# Antibody edits against a haloacid dehalogenase

The target is a haloacid dehalogenase from Candidatus Saccharibacteria, or possibly one domain of it. The binder is an antibody Fv.

Target sequence: MRRLRIAVDVDDVLAENAAGVVAFSNQRWGTNLTVDDYDEHWAKMWQVDNAEVERRTAEIVSASLSAGYGHIGGALEVLEHLAQHHHLMIATSRCLQVKGDTIAWIDEHFPGIFASTAVYFSGIWDELTNDSHRATKAELMTQINADVLIDDQLKHCQAVAAHGRNALLFGDYAWNQAATLPAGVVRCTNWYEVEVAIERLASDEPA

Starting design: VH: QVQLVQSGAEVKKPGASVKVSCKASGYTFTDQDIHWVRQAPGQGLEWMGYIITHTGKAKYNEKFRGKATMTSDTSASTAYMELSSLRSDDTAVYYCARIEIPKDGFAYWGQGTTVTVSS VL: DIVMTQSPSTLSASVGDRVTITCKASQDIYDDVAWYQQKPGKAPKLLISDATSLQSGVPSRFSGSGSGTEFTLTISSLQPDDFATYFCQQGNSYPSTFGQGTKLEIK

Here is the predicted structure of the unmutated complex.
């Protein structure tokens, strides 16, 4: 059994992001959204123009909404066990504007689980230039030398697997349904299934 | 404060068995695995394995499979290691230890239990 | 099994000396090395985790360096309390393994 380097997403893997966003939207703007209506492309979720999306996004950021998210059940218990045998790190697509809130939230809900230097932001939203240095989650895995990604977004899991690494597709969410999953991607509907999948990966011989 | 307190020294004859205890305090017992390390007289340290306290499953260094049996009692916050069919070369100090996540390495050690096997 | 080869086996030094202990792994173990101090009749004490991370309460004269297959523990100015046996440990793969130890003796 070997020590793995495990990259963990924040939103809807550790933090109840979709629930927080839809609740705030319903309270603040009178929408009638459920978690099943959530889409990471907020323009699609709200069905409003770009100017309104920008305004609502600014209000969410100004309210520090992410600082108040609940945490996903089972995550702390399982991560406390995994941290004893594996290197854990955060790989998030959140923008750097909320870096301080993100680190504080992780320290509050997962105290001592992640080293302060092991929180990585992909930077895709922070570099709006034509530079070739923007990092997808798959590219970030190489830069941080991670073996496994745990992420609720199928596109990130698929890209990681296409680069020859393993991915755990977290949750049974409306936005991550798939009839079939490519080799290297395994669905884990909860954190206890994540623990079993990690144990299997750590015990497998290289192909 | 995290503390691991082990049972007292044991003197045994060849062929007997011994069960060493490691009582944990200062944290939630099922949150952390307990490792066992031995040190023969004048020798270095050998990792023996660990007990997964939240499931009760043990993982062994293959060298000690069949010699050592690791168990736990969650209601007593205590890990145990039993050594069977004792031989003189089982004479050693036996330590329990645990890590402090997220860092590697054993941050907490029991005081050690000396097991002496002599005829 | 990953073999950890420690050198020297015995080191004689005086108070105030700078001492270096090396540990070589038989394969790449990244930074998955811990260093321990052990005094006679006592349990080992963790000094360094993850090759370079100083454990809380350990004096800053202790430092660790290295990655891959070669690692060092350095004591920048030896104190009387530092005469002990030192061990490295790899945590990269089970079974976890220790170096054979370095006994640091007063000259």
């Amino acid at each position: 059994m070997r020590r793995l380097r495990i990259a963990v997403d924040v939103d809807d893997v550790l933090a109840e992001n979709a629930a927080g966003v839809v609740a705030f939207s319903n309270q603040r703007w009178g929408t009638n959204l459920t978690v099943d209506d959530y889409d990471e492309h907020w323009a699609k979720m709200w069905q409003v123009d770009n100017a309104e999306v920008e305004r609502r996004t600014a209000e969410i950021v100004s309210a520090s909404l992410s600082a108040g998210y609940g945490h996903i059940g089972g995550a702390l218990e399982v991560l406390e066990h995994l941290a004893q045998h594996h290197h854990l790190m955060i790989a998030t697509s959140r923008c750097l504007q909320v870096k301080g809130d993100t680190i504080a939230w992780i320290d509050e809900h997962f105290p001592g689980i992640f080293a302060s230097t092991a929180v990585y932001f992909s930077g895709i939203w922070d570099e709006l230039t034509n530079d070739s240095h923007r990092a997808t989650k798959a590219e970030l895995m190489t830069q941080i030398n991670a073996d496994v990604l745990i992420d609720d977004q199928l596109k990130h899991c698929q890209a990681v697997a296409a680069h020859g690494r393993n991915a755990l597709l977290f949750g049974d969410y409306a936005w991550n349904q798939a009839a079939t999953l490519p080799a290297g991607v395994v669905r884990c509907t909860n954190w206890y299934e994540v623990e079993v999948a990690i144990e299997r990966l750590a015990s497998d011989e290289p192909a | 404060q995290v503390q691991l307190v082990q049972s007292g020294a044991e003197v045994k004859k060849p062929g007997a068995s011994v069960k060493v205890s490691c009582k944990a305090s200062g944290y939630t017992f099922t949150d952390q695995d307990i490792h066992w390390v031995r040190q023969a007289p004048g020798q270095g340290l050998e990792w023996m394995g660990y007990i997964i306290t939240h499931t009760g499953k043990a993982k062994y260094n293959e060298k000690f499979r069949g010699k050592a049996t690791m168990t736990s009692d969650t209601s007593a916050s205590t890990a145990y290691m039993e050594l069977s069919s004792l031989r003189s070369d089982d004479t050693a100090v036996y330590y329990c230890a645990r890590i402090e996540i997220p860092k590697d390495g054993f941050a907490y050690w029991g005081q050690g239990t000396t097991v002496t096997v002599s005829s | 099994d990953i073999v950890m080869t420690q050198s020297p086996s015995t080191l004689s030094a005086s108070v105030g000396d700078r001492v270096t202990i090396t540990c070589k792994a038989s394969q790449d173990i990244y930074d998955d090395v811990a260093w321990y101090q052990q005094k006679p009749g006592k349990a080992p004490k963790l000094l360094i985790s993850d090759a370079t991370s100083l454990q809380s309460g350990v004096p800053s004269r202790f430092s660790g360096s290295g990655s891959g297959t070669e690692f060092t523990l350095t004591i920048s100015s030896l104190q009387p309390d530092d005469f002990a046996t030192y061990f490295c440990q790899q945590g990269n793969s089970y079974p976890s393994t220790f170096g054979q130890g370095t006994k640091l003796e007063i000259k």

The site centres on a helix bearing H81, A83, Q84 and H85. It also takes in acidic residues such as E80 and E199, and the basic N-terminal stretch from M1 to R5.

Binder residues are marked HC (heavy chain) or LC (light chain), and unmarked residues are the target's. Numbering is sequential along each chain. All structures and binding outcomes here are computed, not measured.

## LC G91D

LC G91, in CDR-L3, hydrogen-bonds to R3 through its backbone. With aspartate here, the variant scores below the starting design. It has no reliable modelled pose, so the cause is uncertain, but there may be no room for a side chain, even one whose charge complements arginine.

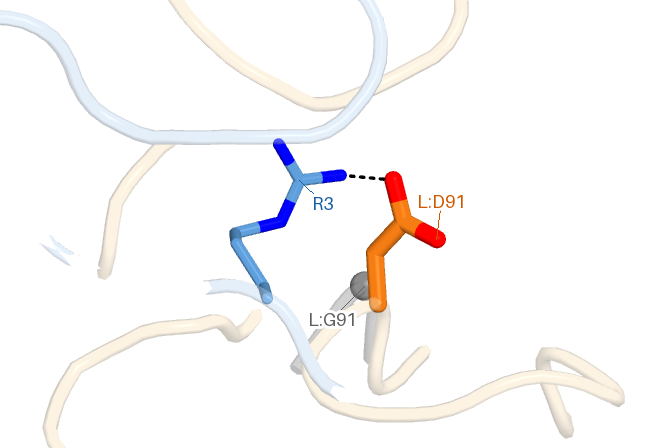
LC G91D beside R3, with the old side chain in gray, the new one in orange and target residues in blue. Only one of the repeated predictions is pictured each time, with dashes for its possible hydrogen bonds; some don't hold up in repeat predictions, and the text doesn't count them.

## HC I101N

Asparagine replaces HC I101, which rests against A83 and Q84 from CDR-H3. Predicted binding is reduced. The new contacts are uncertain, though a polar amide is probably a poor substitute for hydrocarbon against the methyl group of A83.

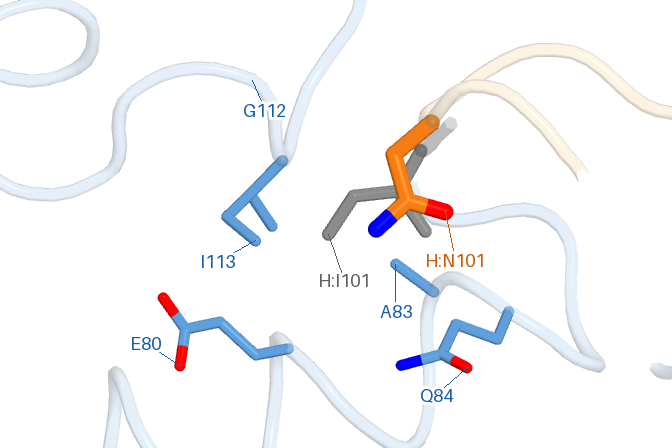
HC I101N with E80, A83, Q84, G112 and I113.

## HC H54Y

HC H54, in CDR-H2, lies against H81 and hydrogen-bonds to it. The tyrosine variant is predicted to bind worse. It cannot be placed with confidence; the longer ring may fail to reproduce the fit of histidine.

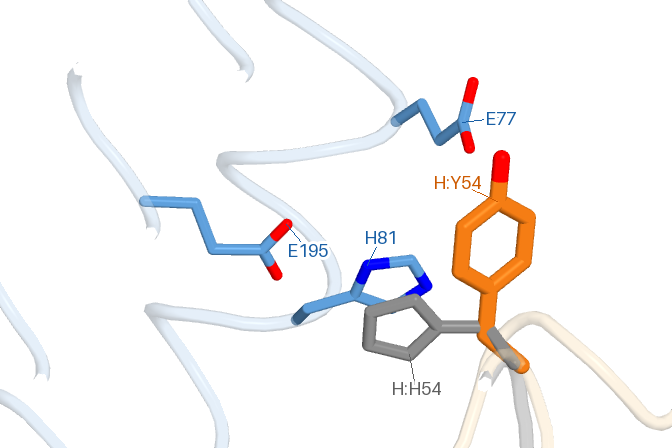
HC H54Y laid onto the earlier design's pose, near E77, H81 and E195.

## HC P102R

This edit puts arginine in place of HC P102, which contacts A115. The variant scores below the starting design, and no dependable pose emerges. Losing proline may loosen CDR-H3, or arginine may be too bulky for this contact.

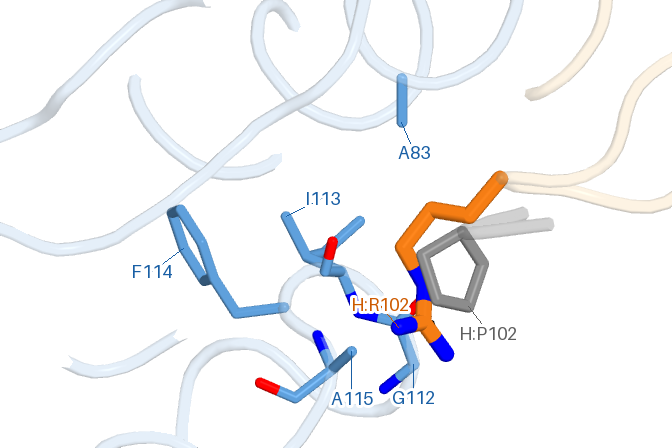
HC P102R with A83 and the stretch from G112 to A115.

## HC H54R

HC H54, the partner of H81, now becomes arginine. Predicted binding is improved, making this the best design so far. The arginine only grazes E77, too little to explain the gain. Attraction to the acidic surroundings is plausible, and would explain why neutral tyrosine brings no such benefit.

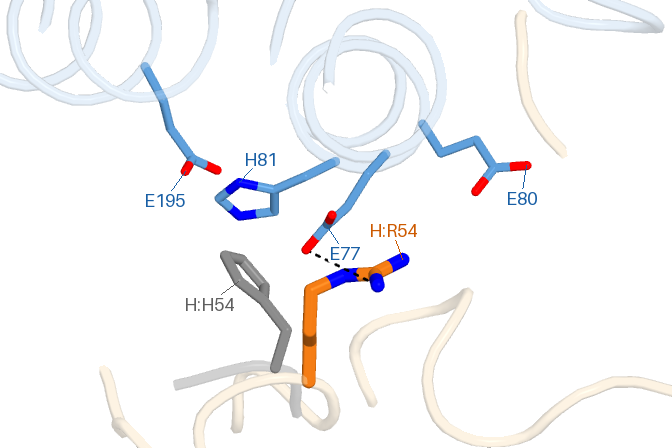
HC H54R among E77, E80, H81 and E195.

## HC I101P

Proline replaces HC I101, the isoleucine against A83 and Q84. The variant scores far below the best design so far and lacks a trustworthy pose. Like asparagine, proline probably sacrifices nonpolar packing, and beside HC P102 it may also distort the loop.

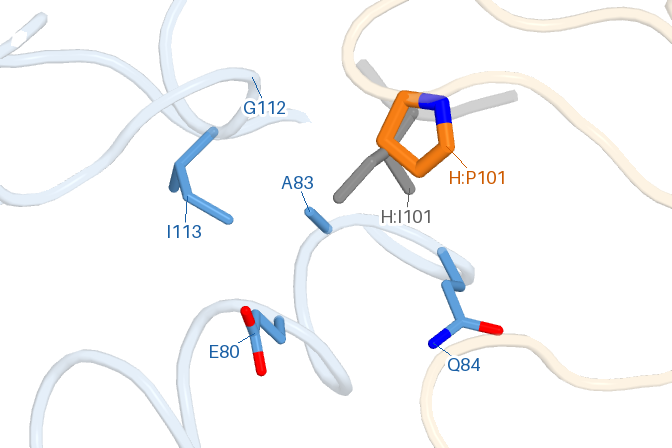
HC I101P near E80, A83, Q84, G112 and I113.

## LC Y94L

LC Y94 pairs its backbone with that of M1, leans on M1 and H85, and hydrogen-bonds to H85. Leucine leaves predicted binding essentially unchanged and is not kept. The M1 contacts survive, while those to H85 disappear, as does a salt bridge between HC K59 and E199. The backbone pairing may matter more than the ring.

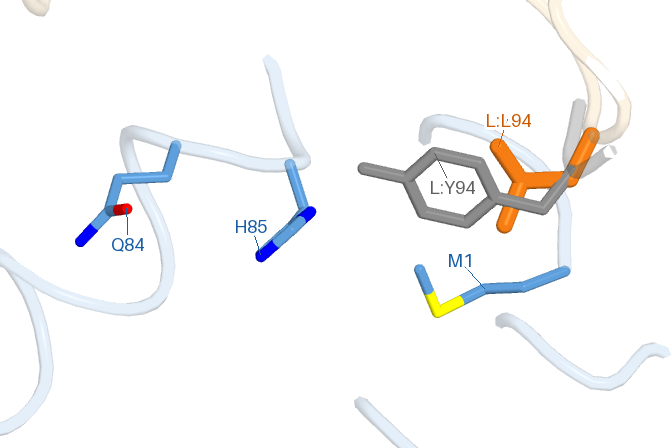
LC Y94L with M1, Q84 and H85.

## HC D33E

HC D33, in CDR-H1, has a hydrogen bond to H85 and a backbone hydrogen bond with Q84. Lengthening it to glutamate greatly reduces predicted binding and leaves the pose unresolved. Since the charge is the same, reach is the likely problem: an extra methylene could push the carboxylate out of position.

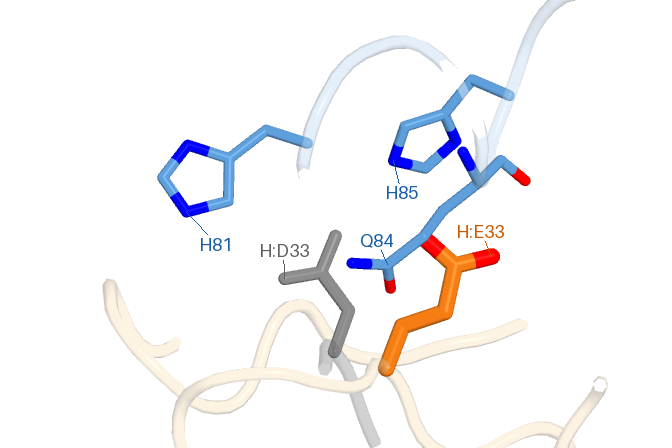
HC D33E beside H81, Q84 and H85.

## LC S93E

Glutamate replaces LC S93, which sits against R2. The variant scores about level with the best design so far, so serine stays. The glutamate merely brushes R3, and the bridge from HC K59 to E199 is lost. An acid placed near arginines does not necessarily pair with them.

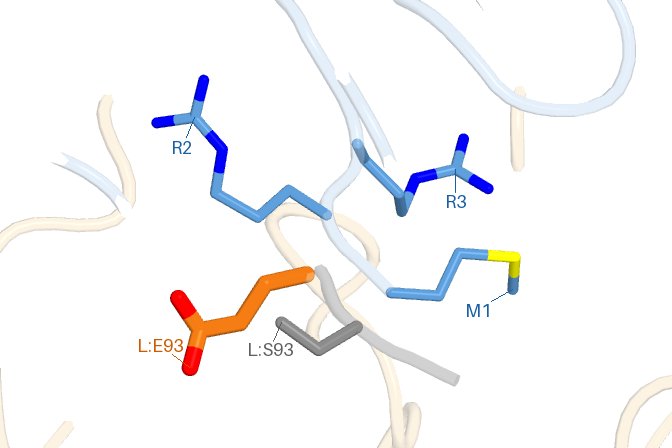
LC S93E alongside M1, R2 and R3.

## HC Q32Y

HC Q32, in marginal contact with Q84, becomes tyrosine. This variant is predicted to bind better, and the edit is carried forward. Tyrosine packs against Q84, probably because its broad, rigid ring offers more surface than a flexible glutamine.

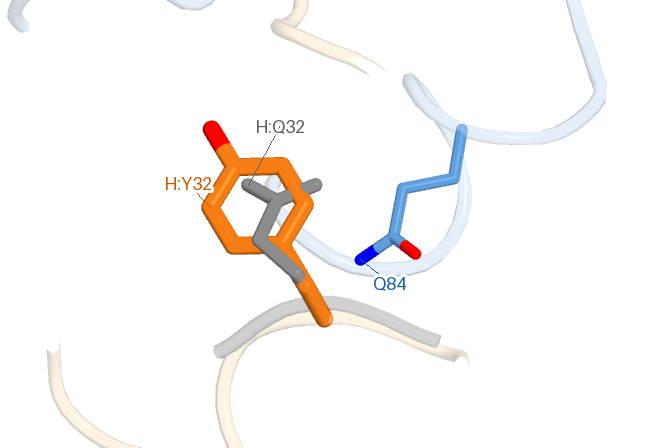
HC Q32Y next to Q84.

## HC I99Q

HC I99, in CDR-H3, also presses against Q84. With glutamine in its place, predicted binding is sharply reduced. No reliable pose shows why, but the result suggests that this position needs nonpolar packing, even though its target partner is polar.

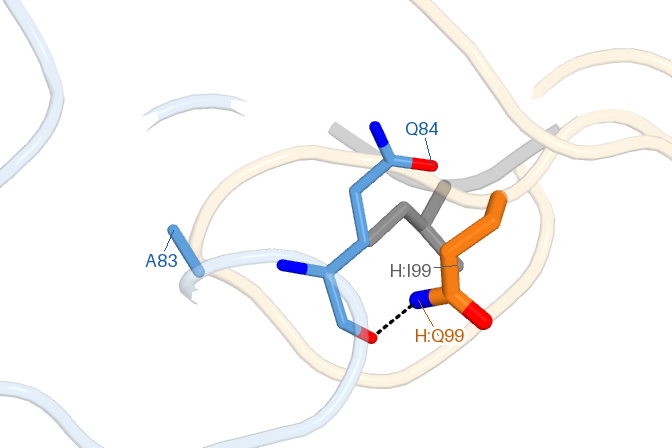
HC I99Q with A83 and Q84.

## LC D50M

Methionine replaces LC D50, a CDR-L2 residue that scarcely reaches H87. Predicted binding is about the same, and the edit is set aside. Methionine does settle against H87, but that contact appears to add little on balance.

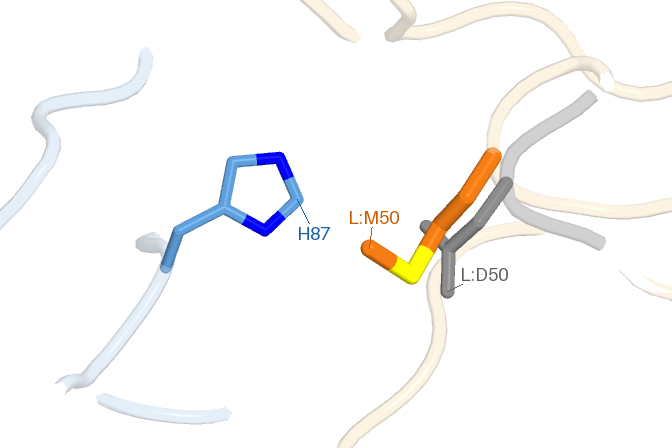
LC D50M beside H87.

## LC Y30R

In the best design so far, LC Y30 of CDR-L1 only skims N145. The arginine variant scores above that design and takes its place. LC R30 forms a salt bridge with D147 and lies against R5, while LC D32 loses its hydrogen bond to H87. The new bridge seems to outweigh both that loss and the nearby positive charge of R5.

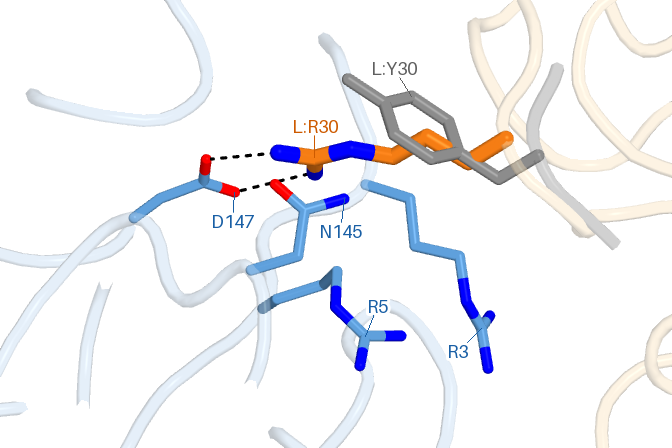
LC Y30R among R3, R5, N145 and D147.

## HC D104I

HC D104 forms a salt bridge with R3 in the starting design, but by now hardly meets it. Isoleucine is predicted to bind about equally well and is not adopted. It packs along R3, and HC D33 gains a hydrogen bond to H81. The negative charge at this position appears dispensable.

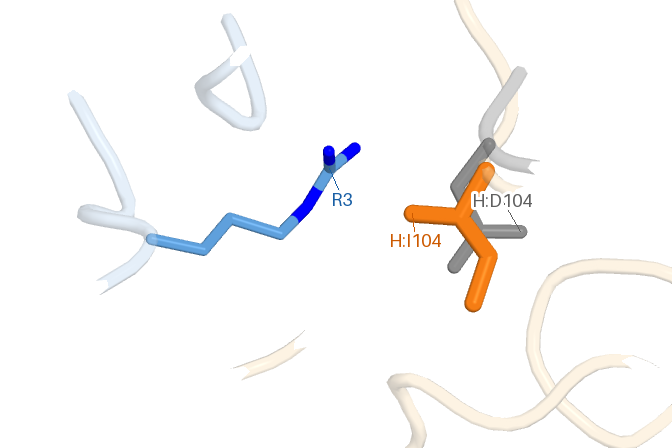
HC D104I next to R3.

## HC D31T

HC D31 makes a backbone hydrogen bond with Q84 and holds its negative charge close to E80. Threonine improves predicted binding and joins the best design so far. The backbone bond remains, and relief of charge repulsion is the likely benefit. Shifts around H81 may also contribute: HC D33 gains a hydrogen bond to it and HC I52 packs against it, while HC R54 no longer does.

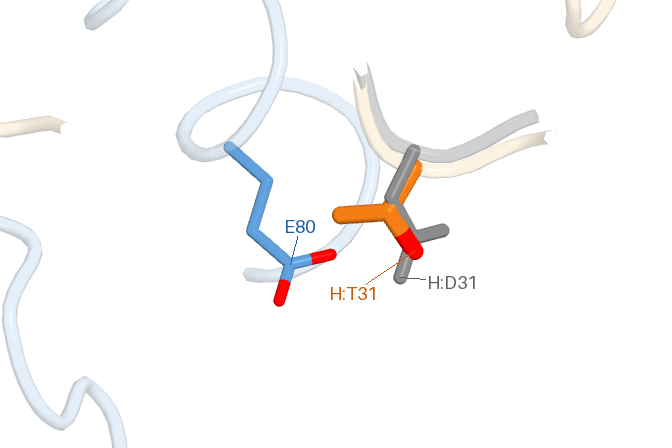
HC D31T beside E80.

## LC N92Q

LC N92, which bonds backbone to backbone with R3, becomes glutamine. Predicted binding is effectively unchanged, so asparagine remains. Glutamine preserves the pairing and adds a hydrogen bond to the backbone of R3, perhaps offset by the cost of ordering a longer side chain.

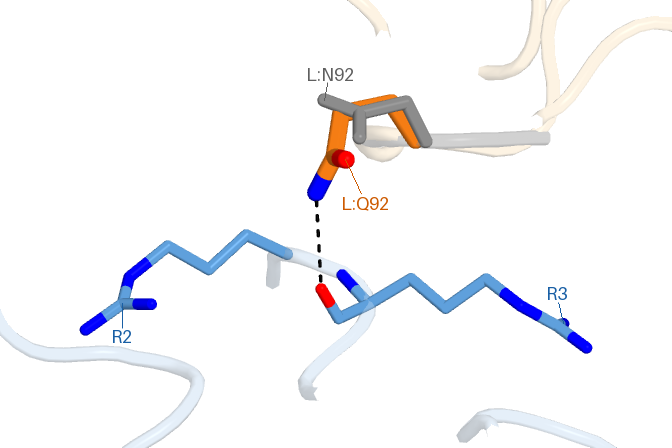
LC N92Q with R2 and R3.

## HC Y50R

Arginine replaces HC Y50, which rests on H85 from CDR-H2. The variant is predicted to bind worse and is dropped. Arginine still contacts H85, and HC D104 and LC D50 gain salt bridges to R3. However, HC D33 loses its hydrogen bond to H81, and LC Y94 its packing against H85. Disturbing the fit around the helix apparently costs more than the bridges return.

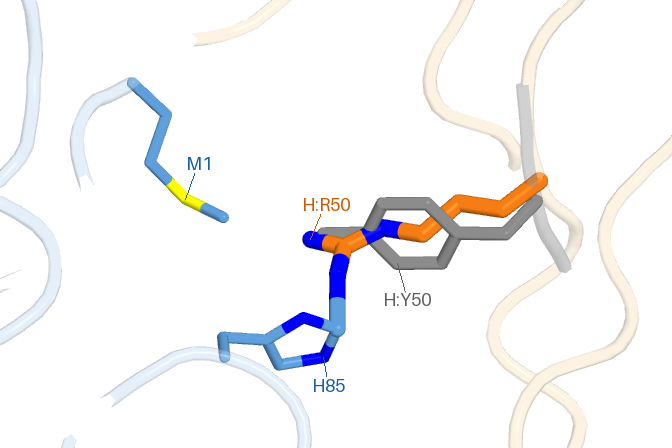
HC Y50R near M1 and H85.

## HC H54R, HC Q32Y, LC Y30R and HC D31T together

The best design overall carries these four edits. It scores far above the starting design, and its interface is modelled with confidence.

Final design: VH: QVQLVQSGAEVKKPGASVKVSCKASGYTFTTYDIHWVRQAPGQGLEWMGYIITRTGKAKYNEKFRGKATMTSDTSASTAYMELSSLRSDDTAVYYCARIEIPKDGFAYWGQGTTVTVSS VL: DIVMTQSPSTLSASVGDRVTITCKASQDIRDDVAWYQQKPGKAPKLLISDATSLQSGVPSRFSGSGSGTEFTLTISSLQPDDFATYFCQQGNSYPSTFGQGTKLEIK

In this complex HC R54 forms salt bridges with E77 and E195, which supports the electrostatic reading of that edit. HC K59 pairs with E199, LC R30 with D147, and LC D32 with R3.

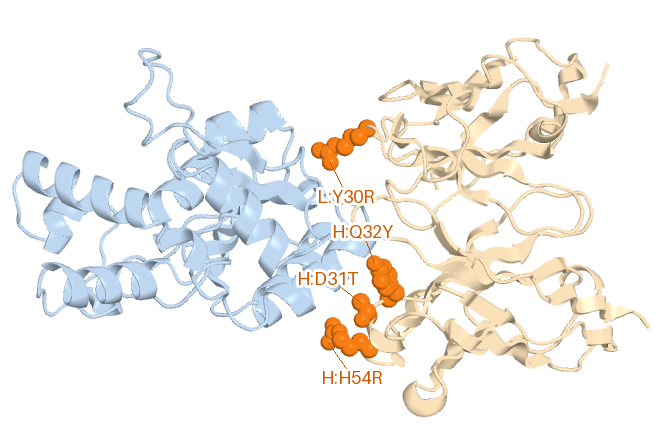
The whole final complex, with the target in pale blue, the binder in pale orange and side chains that differ from the start as orange spheres.

## What this target wants from a binder

The predictions favor a close fit around the helix from H81 to H85. That means nonpolar side chains at HC I99 and HC I101, aromatic rings at HC Y32 and HC Y50, and a short acid at HC D33. Around this core they favor positive charge facing the target's acids, at HC R54 and LC R30, and a neutral residue, HC T31, near E80.

The target's N-terminus is held through backbone bonds from LC N92 and LC Y94, where the alternative side chains tried make little difference. Extra packing in place of LC D50 or HC D104 likewise brings no clear predicted gain.

The edits most to avoid are lengthening HC D33, making HC I99 polar and putting proline in place of HC I101. The predictions also disfavor asparagine for HC I101, tyrosine at HC position 54, arginine for HC Y50 or HC P102, and aspartate for LC G91. Complementary charge appears to help only where the side chain also fits.